# Antibody Fv variants against a Nocardia WXG100 protein

The target is a WXG100 family type VII secretion target from Nocardia.

Target sequence: MGDELSISPEKVRAAATRLVSLQATLTAAARDIDTKNTSLYDGWTGSAAESMKQIWQRDFGEMKTFIDELTGLAENLTTVADQVEATDTANSNAITQIQAPGNERDA

Starting Fv, numbered sequentially along each chain: VH: EVQLVESGGGLVQPGGSLRLSCAASGFTFNLHYMSWVRQAPGKGLEWVSLIDPDGGATYYADSVKGRFTISRDNSKNTLYLQMNSLRAEDTAVYYCARIRLPAFNLAMAVWGQGTLVTVSS VL: DIQMTQSPSSLSASVGDRVTITCQASQDIYDLLNWYQQKPGKAPKLLIYDASKLHTGVPSRFSGSGSGTDFTFTISSLQPEDIATYYCQQSYSYRLTFGQGTKVEIK

Co-folded model of the target and the binder:
């Protein structure tokens, strides 16, 4: 194995950005579909129409929940990226302090 | 601490232009929808515009569509409102607002303190 | 656009009174309704989202209910610091709209 695997804050942030874009696309699509379905039910009556309305209203609620979960995942990924970046900065600062030539402080 | 700070307001003549800015800090800006809301003196709140997290979709009130442009620069954590062809009825305090997470309900959980735009001869 | 109609436009009540404000949408908006408080000279503050969910840090005397087209906002025991104008806002459409506001005063 020539390379070590590591967590990249940049790759994690890219994943979070993709989830945000997906969440926004799905949110727009869900609202657009609901608007069109509401228009289709204008003048459709009877027990079959009422059943389809109820099924769709439940599905719309489930889509809202799912889309909100994607937002939460993106927020979690951003938090992980921030934590990794803070740790890398702290480690770099510690290494610089250990390896700094004495003459920069002694000089 | 989460902050939104609007700037760019002022006095302008009818037909003029202004660009409002909203500097964001203390949170991950590119995860949030952002909105502009205005309030004319002694009047209620009026939604102006909304932009999605990556700037790909924008929405406007009919009263400003074609004259105002919302935009964002996620690398600078800044929201903008370009206001052209200003009219006396655009006189208002303009607020920048951040949409909460989860975002589906588009609730404005954080607000700036506003910047005054006065359109007068 | 979705019209939001608040009632009443203003009210006066005594400290300790139960205060009720209603908001009616021109179409079904599910539970996608938010409530805001604005004190004179200040920016608005979010109180309630998704019709009934209390925003972080908001006192429990504030509550909301409703779905579809009819929504209610309640202050269970009015306090002097609750003098403000209250707004509902629908978020079913990305073309967001506010109600006209309800000014609450102390007798």
């Amino acid at each position: 194995m020539g390379d070590e695997l590591s967590i990249s804050p940049e790759k994690v942030r890219a994943a979070a950005t993709r989830l945000v874009s997906l969440q926004a696309t799905l949110t727009a699509a869900a609202r657009d579909i609901d608007t069109k379905n509401t228009s289709l039910y204008d003048g459709w009556t009877g027990s079959a129409a009422e059943s389809m309305k109820q099924i769709w209203q439940r599905d719309f609620g489930e889509m809202k929940t799912f889309i909100d979960e994607l937002t939460g995942l993106a927020e979690n990924l951003t938090t992980v990226a921030d934590q990794v970046e803070a740790t890398d900065t702290a480690n770099s600062n510690a290494i610089t302090q250990i390896q700094a030539p004495g003459n920069e402080r002694d000089a | 601490e989460v902050q939104l700070v609007e700037s760019g307001g002022g006095l302008v003549q009818p037909g003029g232009s202004l660009r409002l800015s909203c500097a964001a800090s203390g949170f991950t800006f590119n995860l949030h929808y952002m909105s502009w809301v205005r309030q004319a003196p002694g009047k209620g709140l009026e939604w102006v515009s909304l932009i999605d997290p990556d700037g790909g979709a924008t929405y406007y009130a009919d009263s400003v569509k074609g004259r105002f442009t919302i935009s964002r620069d996620n690398s600078k954590n800044t929201l903008y409102l370009q206001m052209n062809s200003l009219r006396a009825e655009d006189t208002a305090v303009y607020y920048c607002a951040r949409i909460r997470l989860p975002a589906f309900n588009l609730a404005m959980a954080v607000w700036g303190q506003g910047t005054l735009v006065t359109v007068s001869s | 656009d979705i019209q939001m109609t608040q009632s009443p436009s203003s009210l006066s009540a005594s400290v300790g009174d139960r205060v009720t404000i209603t908001c009616q949408a021109s179409q079904d908006i599910y539970d996608l309704l938010n409530w805001y408080q604005q004190k004179p000279g200040k920016a608005p503050k979010l109180l309630i989202y998704d019709a009934s969910k209390l925003h972080t840090g908001v006192p429990s005397r504030f509550s909301g209910s409703g779905s579809g087209t009819d929504f209610t906002f309640t202050i269970s025991s009015l306090q002097p610091e609750d003098i403000a104008t209250y707004y509902c806002q629908q978020s079913y459409s990305y073309r967001l709209t506010f109600g006209q506001g309800t000014k609450v005063e102390i007798k």

All structures are predicted, and every binding outcome is computed from them rather than measured.

## Light-chain D31G and Y92V

In the starting design, the initial reference, light-chain D31 (CDR-L1) grazes target K64. Y92 (CDR-L3) hydrogen-bonds to target D34 and T35 and, through its backbone, to R31. Replacing both is predicted to strengthen binding, and this variant becomes the reference.

G31 makes no stable contact, and V92 keeps the backbone bond but loses the others. Light-chain Y30 gains a hydrogen bond to target W56, and L32 packs against target F60. The smaller residues may let CDR-L1 settle closer, though neither replacement can be credited alone.

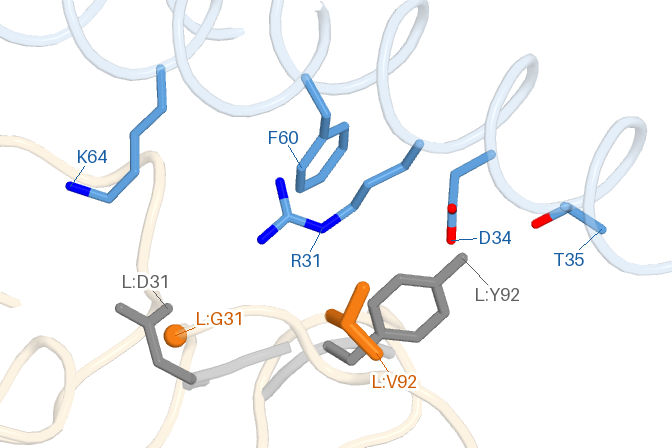
Light-chain Y92V and D31G with target R31, D34, T35, F60 and K64; old side chains are gray, new ones orange and target residues blue. Only one of the repeated predictions is pictured each time, with dashes for its possible hydrogen bonds; the text counts only contacts that most of the models share.

## Heavy-chain F104L and light-chain Y30G

Heavy-chain F104 (CDR-H3) lies against target T27, A30, F60, K64 and I67. Light-chain Y30 hydrogen-bonds to target D34 and W56 and packs against Q57 and F60. Predicted binding is much weaker with the two replacements.

No reliable binding mode emerges. Removing both aromatic rings probably strips away too much packing surface around target F60.

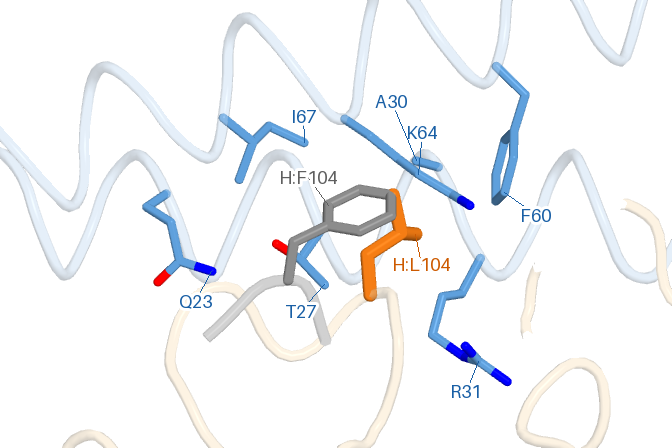
Heavy-chain F104L with target T27, A30, F60, K64 and I67.

## Heavy-chain L31I and light-chain S93W

Heavy-chain L31 (CDR-H1) rests on target V20, while light-chain S93 (CDR-L3) lies at the fringe of target R31. The variant scores far below the reference.

Its placement on the target is uncertain. Tryptophan may crowd CDR-L3, or the branching of isoleucine near the backbone may disturb CDR-H1.

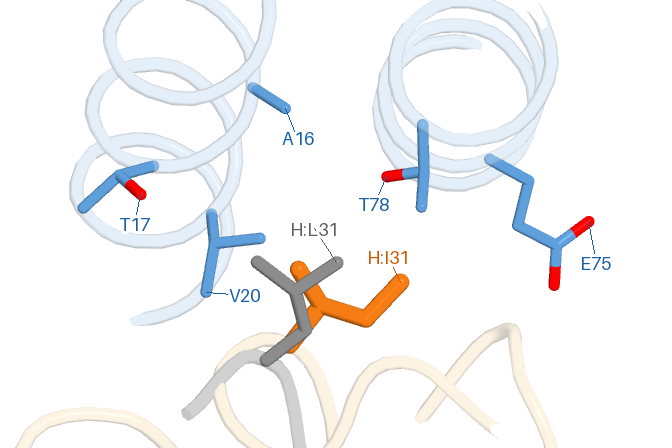
Heavy-chain L31I with target V20, E75 and T78.

## Light-chain Y94R

Light-chain Y94 (CDR-L3) packs against target T27, A28 and R31 and hydrogen-bonds to the A28 backbone. Arginine here is predicted to destabilize the complex severely.

The antibody no longer docks convincingly. The likely cause is the exchange of a flat ring for a flexible, positive side chain beside target R31, itself positive.

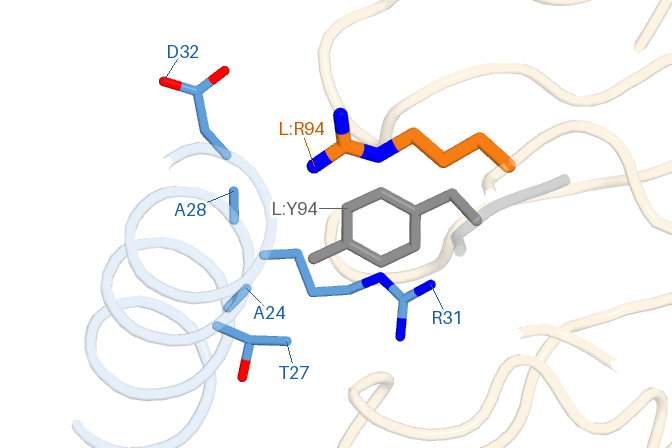
Light-chain Y94R with target T27, A28 and R31.

## Heavy-chain L31N

This replacement puts a polar amide in place of the heavy-chain leucine that touches target V20. Predicted binding is essentially unchanged, and the reference is retained.

N31 still meets target V20. Heavy-chain F104 and L106 gain packing against target R31, while light-chain Y30 loses its bond to target W56. Heavy-chain position 31 apparently does not require a hydrophobic residue.

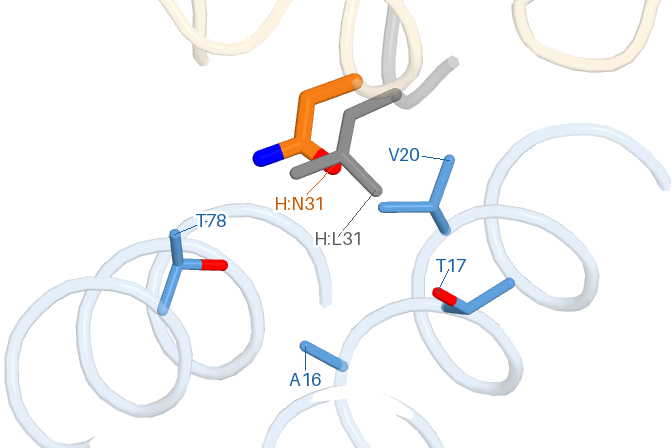
Heavy-chain L31N with target V20 and T78.

## Heavy-chain L106N and light-chain S91F

Both positions border target R31: heavy-chain L106 (CDR-H3) brushes it, and light-chain S91 (CDR-L3) bonds to it through the backbone. The pair is predicted to impair binding greatly.

The modelled complex is too uncertain to give contacts. Phenylalanine may overfill the space around the arginine, and asparagine may weaken packing between the loops.

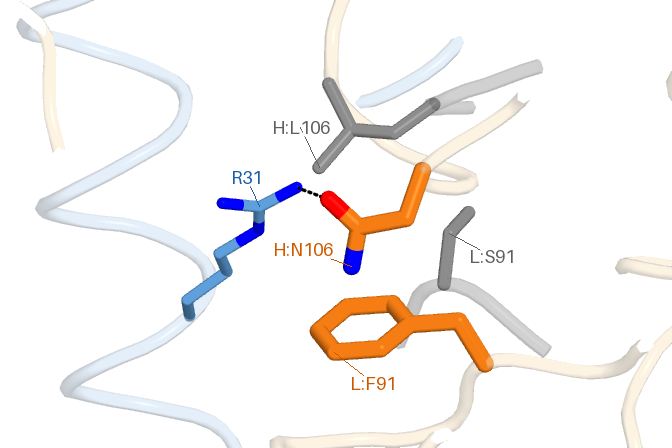
Light-chain S91F and heavy-chain L106N with target R31.

## Heavy-chain F104I and light-chain Y94M

Heavy-chain F104 spans the target helices carrying T27 and F60, and light-chain Y94 covers target T27, A28 and R31. With both made aliphatic, the variant falls far below the reference.

No dependable pose is found. Both new residues are hydrophobic, which suggests that ring shape matters at one or both sites.

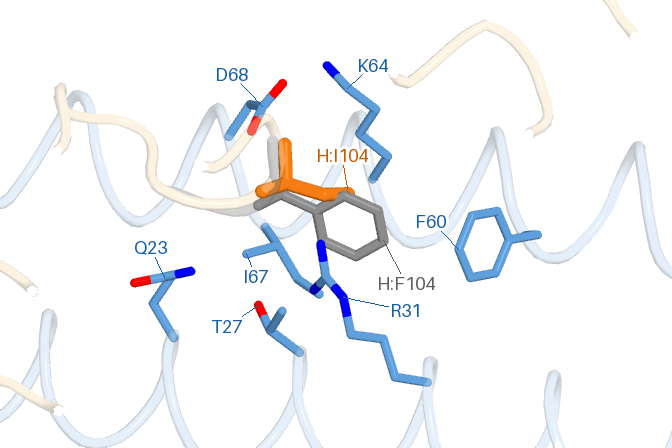
Heavy-chain F104I, laid onto the earlier design's pose, with target T27, R31, F60, K64 and I67.

## Heavy-chain Y33M and F104L

Heavy-chain Y33 (CDR-H1) makes only glancing contact with target Q23 and A24, whereas F104 packs broadly across both helices. Replacing them is predicted to weaken binding.

M33 has no lasting contact, and L104 keeps most of the phenylalanine's partners but trades target A30 for R31. Heavy-chain P102 moves from target D68 and T71 to V20, and heavy-chain R100 forms a salt bridge with target E75. CDR-H3 seems to shift into a poorer fit that the new salt bridge does not offset.

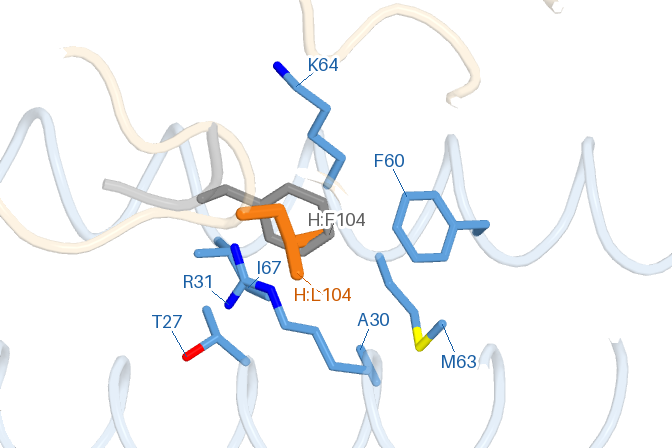
Heavy-chain F104L with target T27, A30, R31, F60, K64 and I67.

## Light-chain S91W and Y94D

These replacements enlarge light-chain S91, whose backbone bonds to target R31, and put an acid in place of the ring lying on target T27, A28 and R31. Predicted binding is far weaker.

W91 keeps the backbone bond and packs against target R31, but D94 hardly reaches that arginine and loses T27 and A28. Heavy-chain F104 also loses target A30, and light-chain Y30 loses target Q57. An opposite charge appears to be a poor substitute for the ring, although tryptophan may share the blame.

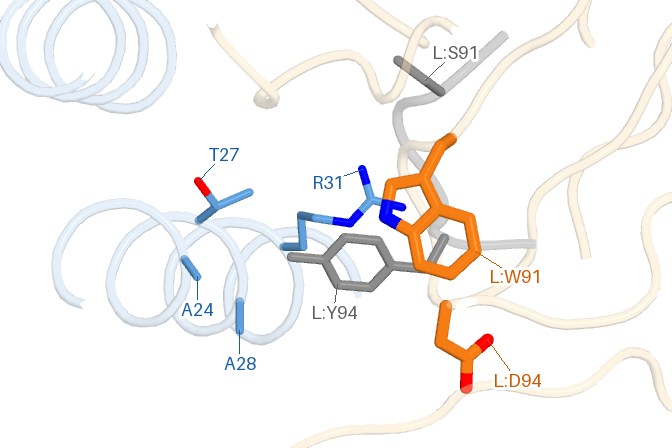
Light-chain Y94D and S91W with target A24, T27, A28 and R31.

## Heavy-chain Y33D and light-chain Y94F

Here an acid replaces the heavy-chain tyrosine skirting target Q23 and A24, and light-chain Y94 loses the hydroxyl that bonds to the target A28 backbone. The combination is predicted to destabilize the complex markedly.

The antibody has no well-defined position on the target. The cost could come from a charge near the interface, the missing hydrogen bond, or both.

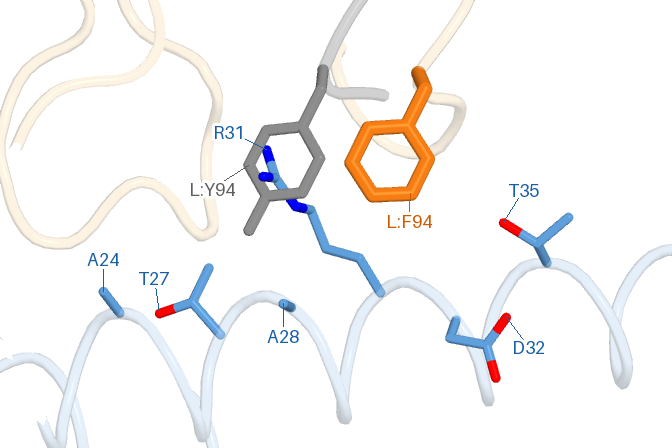
Light-chain Y94F with target T27, A28 and R31.

## Light-chain Y94F

Made alone, this replacement removes the hydroxyl bonded to target A28 and retains the ring lying on T27, A28 and R31. It is predicted to improve binding and is carried into the new reference.

F94 preserves that packing without the hydrogen bond. The contacts do not explain the gain, though phenylalanine may be less costly to bury. The result points to heavy-chain Y33D as the damaging replacement in the preceding variant.

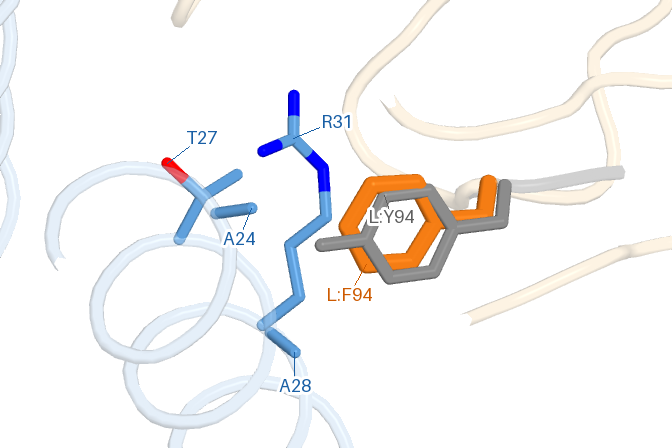
Light-chain Y94F with target A24, T27, A28 and R31.

## Heavy-chain L31V and P53N

Heavy-chain L31 and P53 (CDR-H2) both pack against target V20. The doubly replaced variant scores well below the reference, by a large margin.

V31 reaches target A16, T17 and T78 as well as V20, and N53 stays on V20. Heavy-chain Y33 gains target A24, while F104 loses target A30. Broader contact evidently does not ensure a better fit; losing the rigid proline may loosen CDR-H2, but its effect is not isolated.

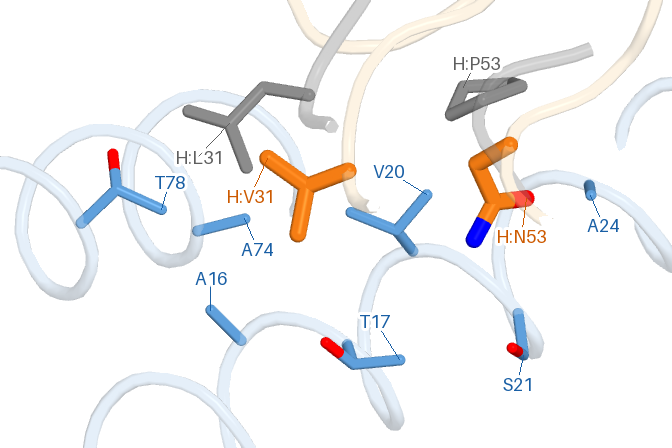
Heavy-chain L31V and P53N with target A16, T17, V20 and T78.

## Heavy-chain F104L

Leucine is now the only replacement, at the heavy-chain position touching target T27, A30, F60, K64 and I67. It is predicted to weaken binding sharply.

L104 keeps the backbone bond to target R31 but no longer reaches A30 or I67. Other contacts lapse too: heavy-chain P53 with target V20, heavy-chain L101 with target E75, and light-chain V92 with target F60. The phenyl ring probably fills the space between the helices and steadies the surrounding loops in a way leucine cannot.

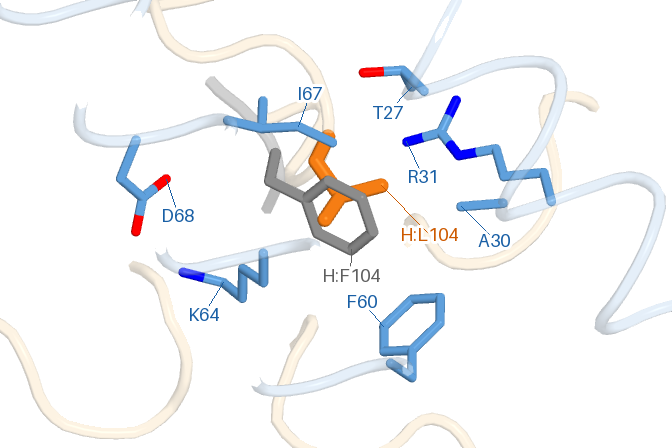
Heavy-chain F104L with target T27, A30, F60, K64 and I67.

## Heavy-chain D52V and A103P

Heavy-chain D52 (CDR-H2) sits just within reach of target A24, and A103 (CDR-H3) lightly touches target Q23, D68 and T71. Predicted binding is stronger with both replacements, and the variant becomes the reference.

V52 packs against target A24 and P103 against target T71. Heavy-chain Y33 now packs against target Q23 and A24 and hydrogen-bonds to Q23. Valine plausibly suits the alanine's methyl group better than an acid does, and proline may stiffen the loop beside F104. Their separate contributions are unknown.

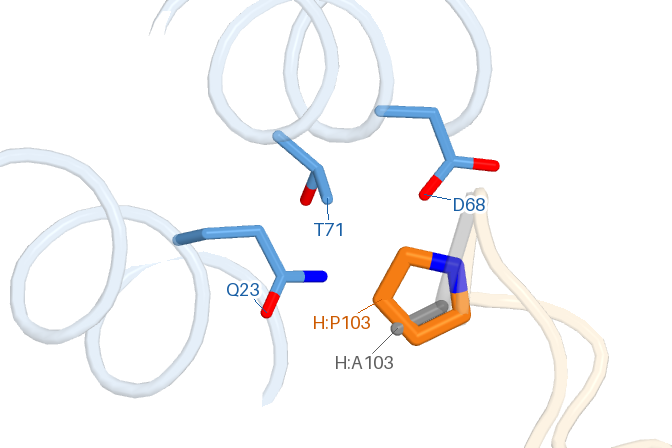
Heavy-chain A103P with target Q23, D68 and T71.

## Heavy-chain L31I and light-chain D50K

In this reference, heavy-chain L31 lies against target E75, and light-chain D50 (CDR-L2) forms a salt bridge with target K64. The replacements are predicted to impair binding severely, so the reference stands.

No credible pose results. Lysine would turn the attraction to target K64 into repulsion, a likely cause, but L31I also appears in an earlier much weaker variant and may contribute.

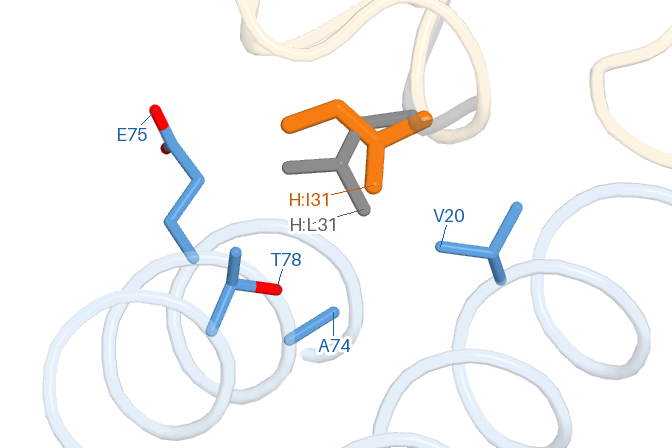
Heavy-chain L31I, laid onto the earlier design's pose, with target V20, A74, E75 and T78.

## Final design and target preferences

The best design carries heavy-chain D52V and A103P with light-chain D31G, Y92V and Y94F. Its interface is confidently modelled, and its predicted binding is far stronger than that of the starting design.

Final Fv: VH: EVQLVESGGGLVQPGGSLRLSCAASGFTFNLHYMSWVRQAPGKGLEWVSLIVPDGGATYYADSVKGRFTISRDNSKNTLYLQMNSLRAEDTAVYYCARIRLPPFNLAMAVWGQGTLVTVSS VL: DIQMTQSPSSLSASVGDRVTITCQASQDIYGLLNWYQQKPGKAPKLLIYDASKLHTGVPSRFSGSGSGTDFTFTISSLQPEDIATYYCQQSVSFRLTFGQGTKVEIK

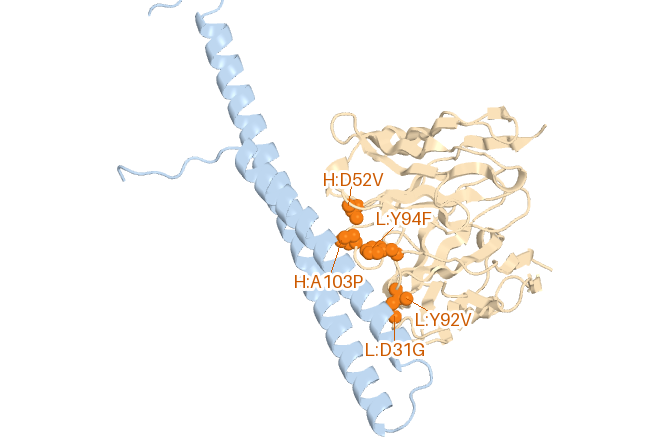
The final complex, with the target pale blue, the binder pale orange and side chains that differ from the start as orange spheres.

The predictions favor aromatic rings at the core: heavy-chain F104 among target T27, A30, F60, K64 and I67, and light-chain F94 over target T27, A28 and R31. Target R31 is also held by backbone hydrogen bonds from heavy-chain F104 and light-chain S91 and V92. Light-chain Y30 against target D34, Q57 and F60, and acidic light-chain D50 opposite target K64, appear worth keeping, though neither is tested alone.

Around this core, the favored design has heavy-chain Y33 at target Q23 and compact nonpolar heavy-chain residues: V52 at target A24, P53 at target V20 and P103 at target T71. Heavy-chain position 31 tolerates leucine or asparagine.

The predictions disfavor aliphatic residues at heavy-chain 104, arginine at light-chain 94 and aspartate at heavy-chain 33. Paired replacements also caution, less firmly, against aspartate or methionine at light-chain 94, bulky rings at light-chain 91 or 93, lysine at light-chain 50, and isoleucine or valine at heavy-chain 31.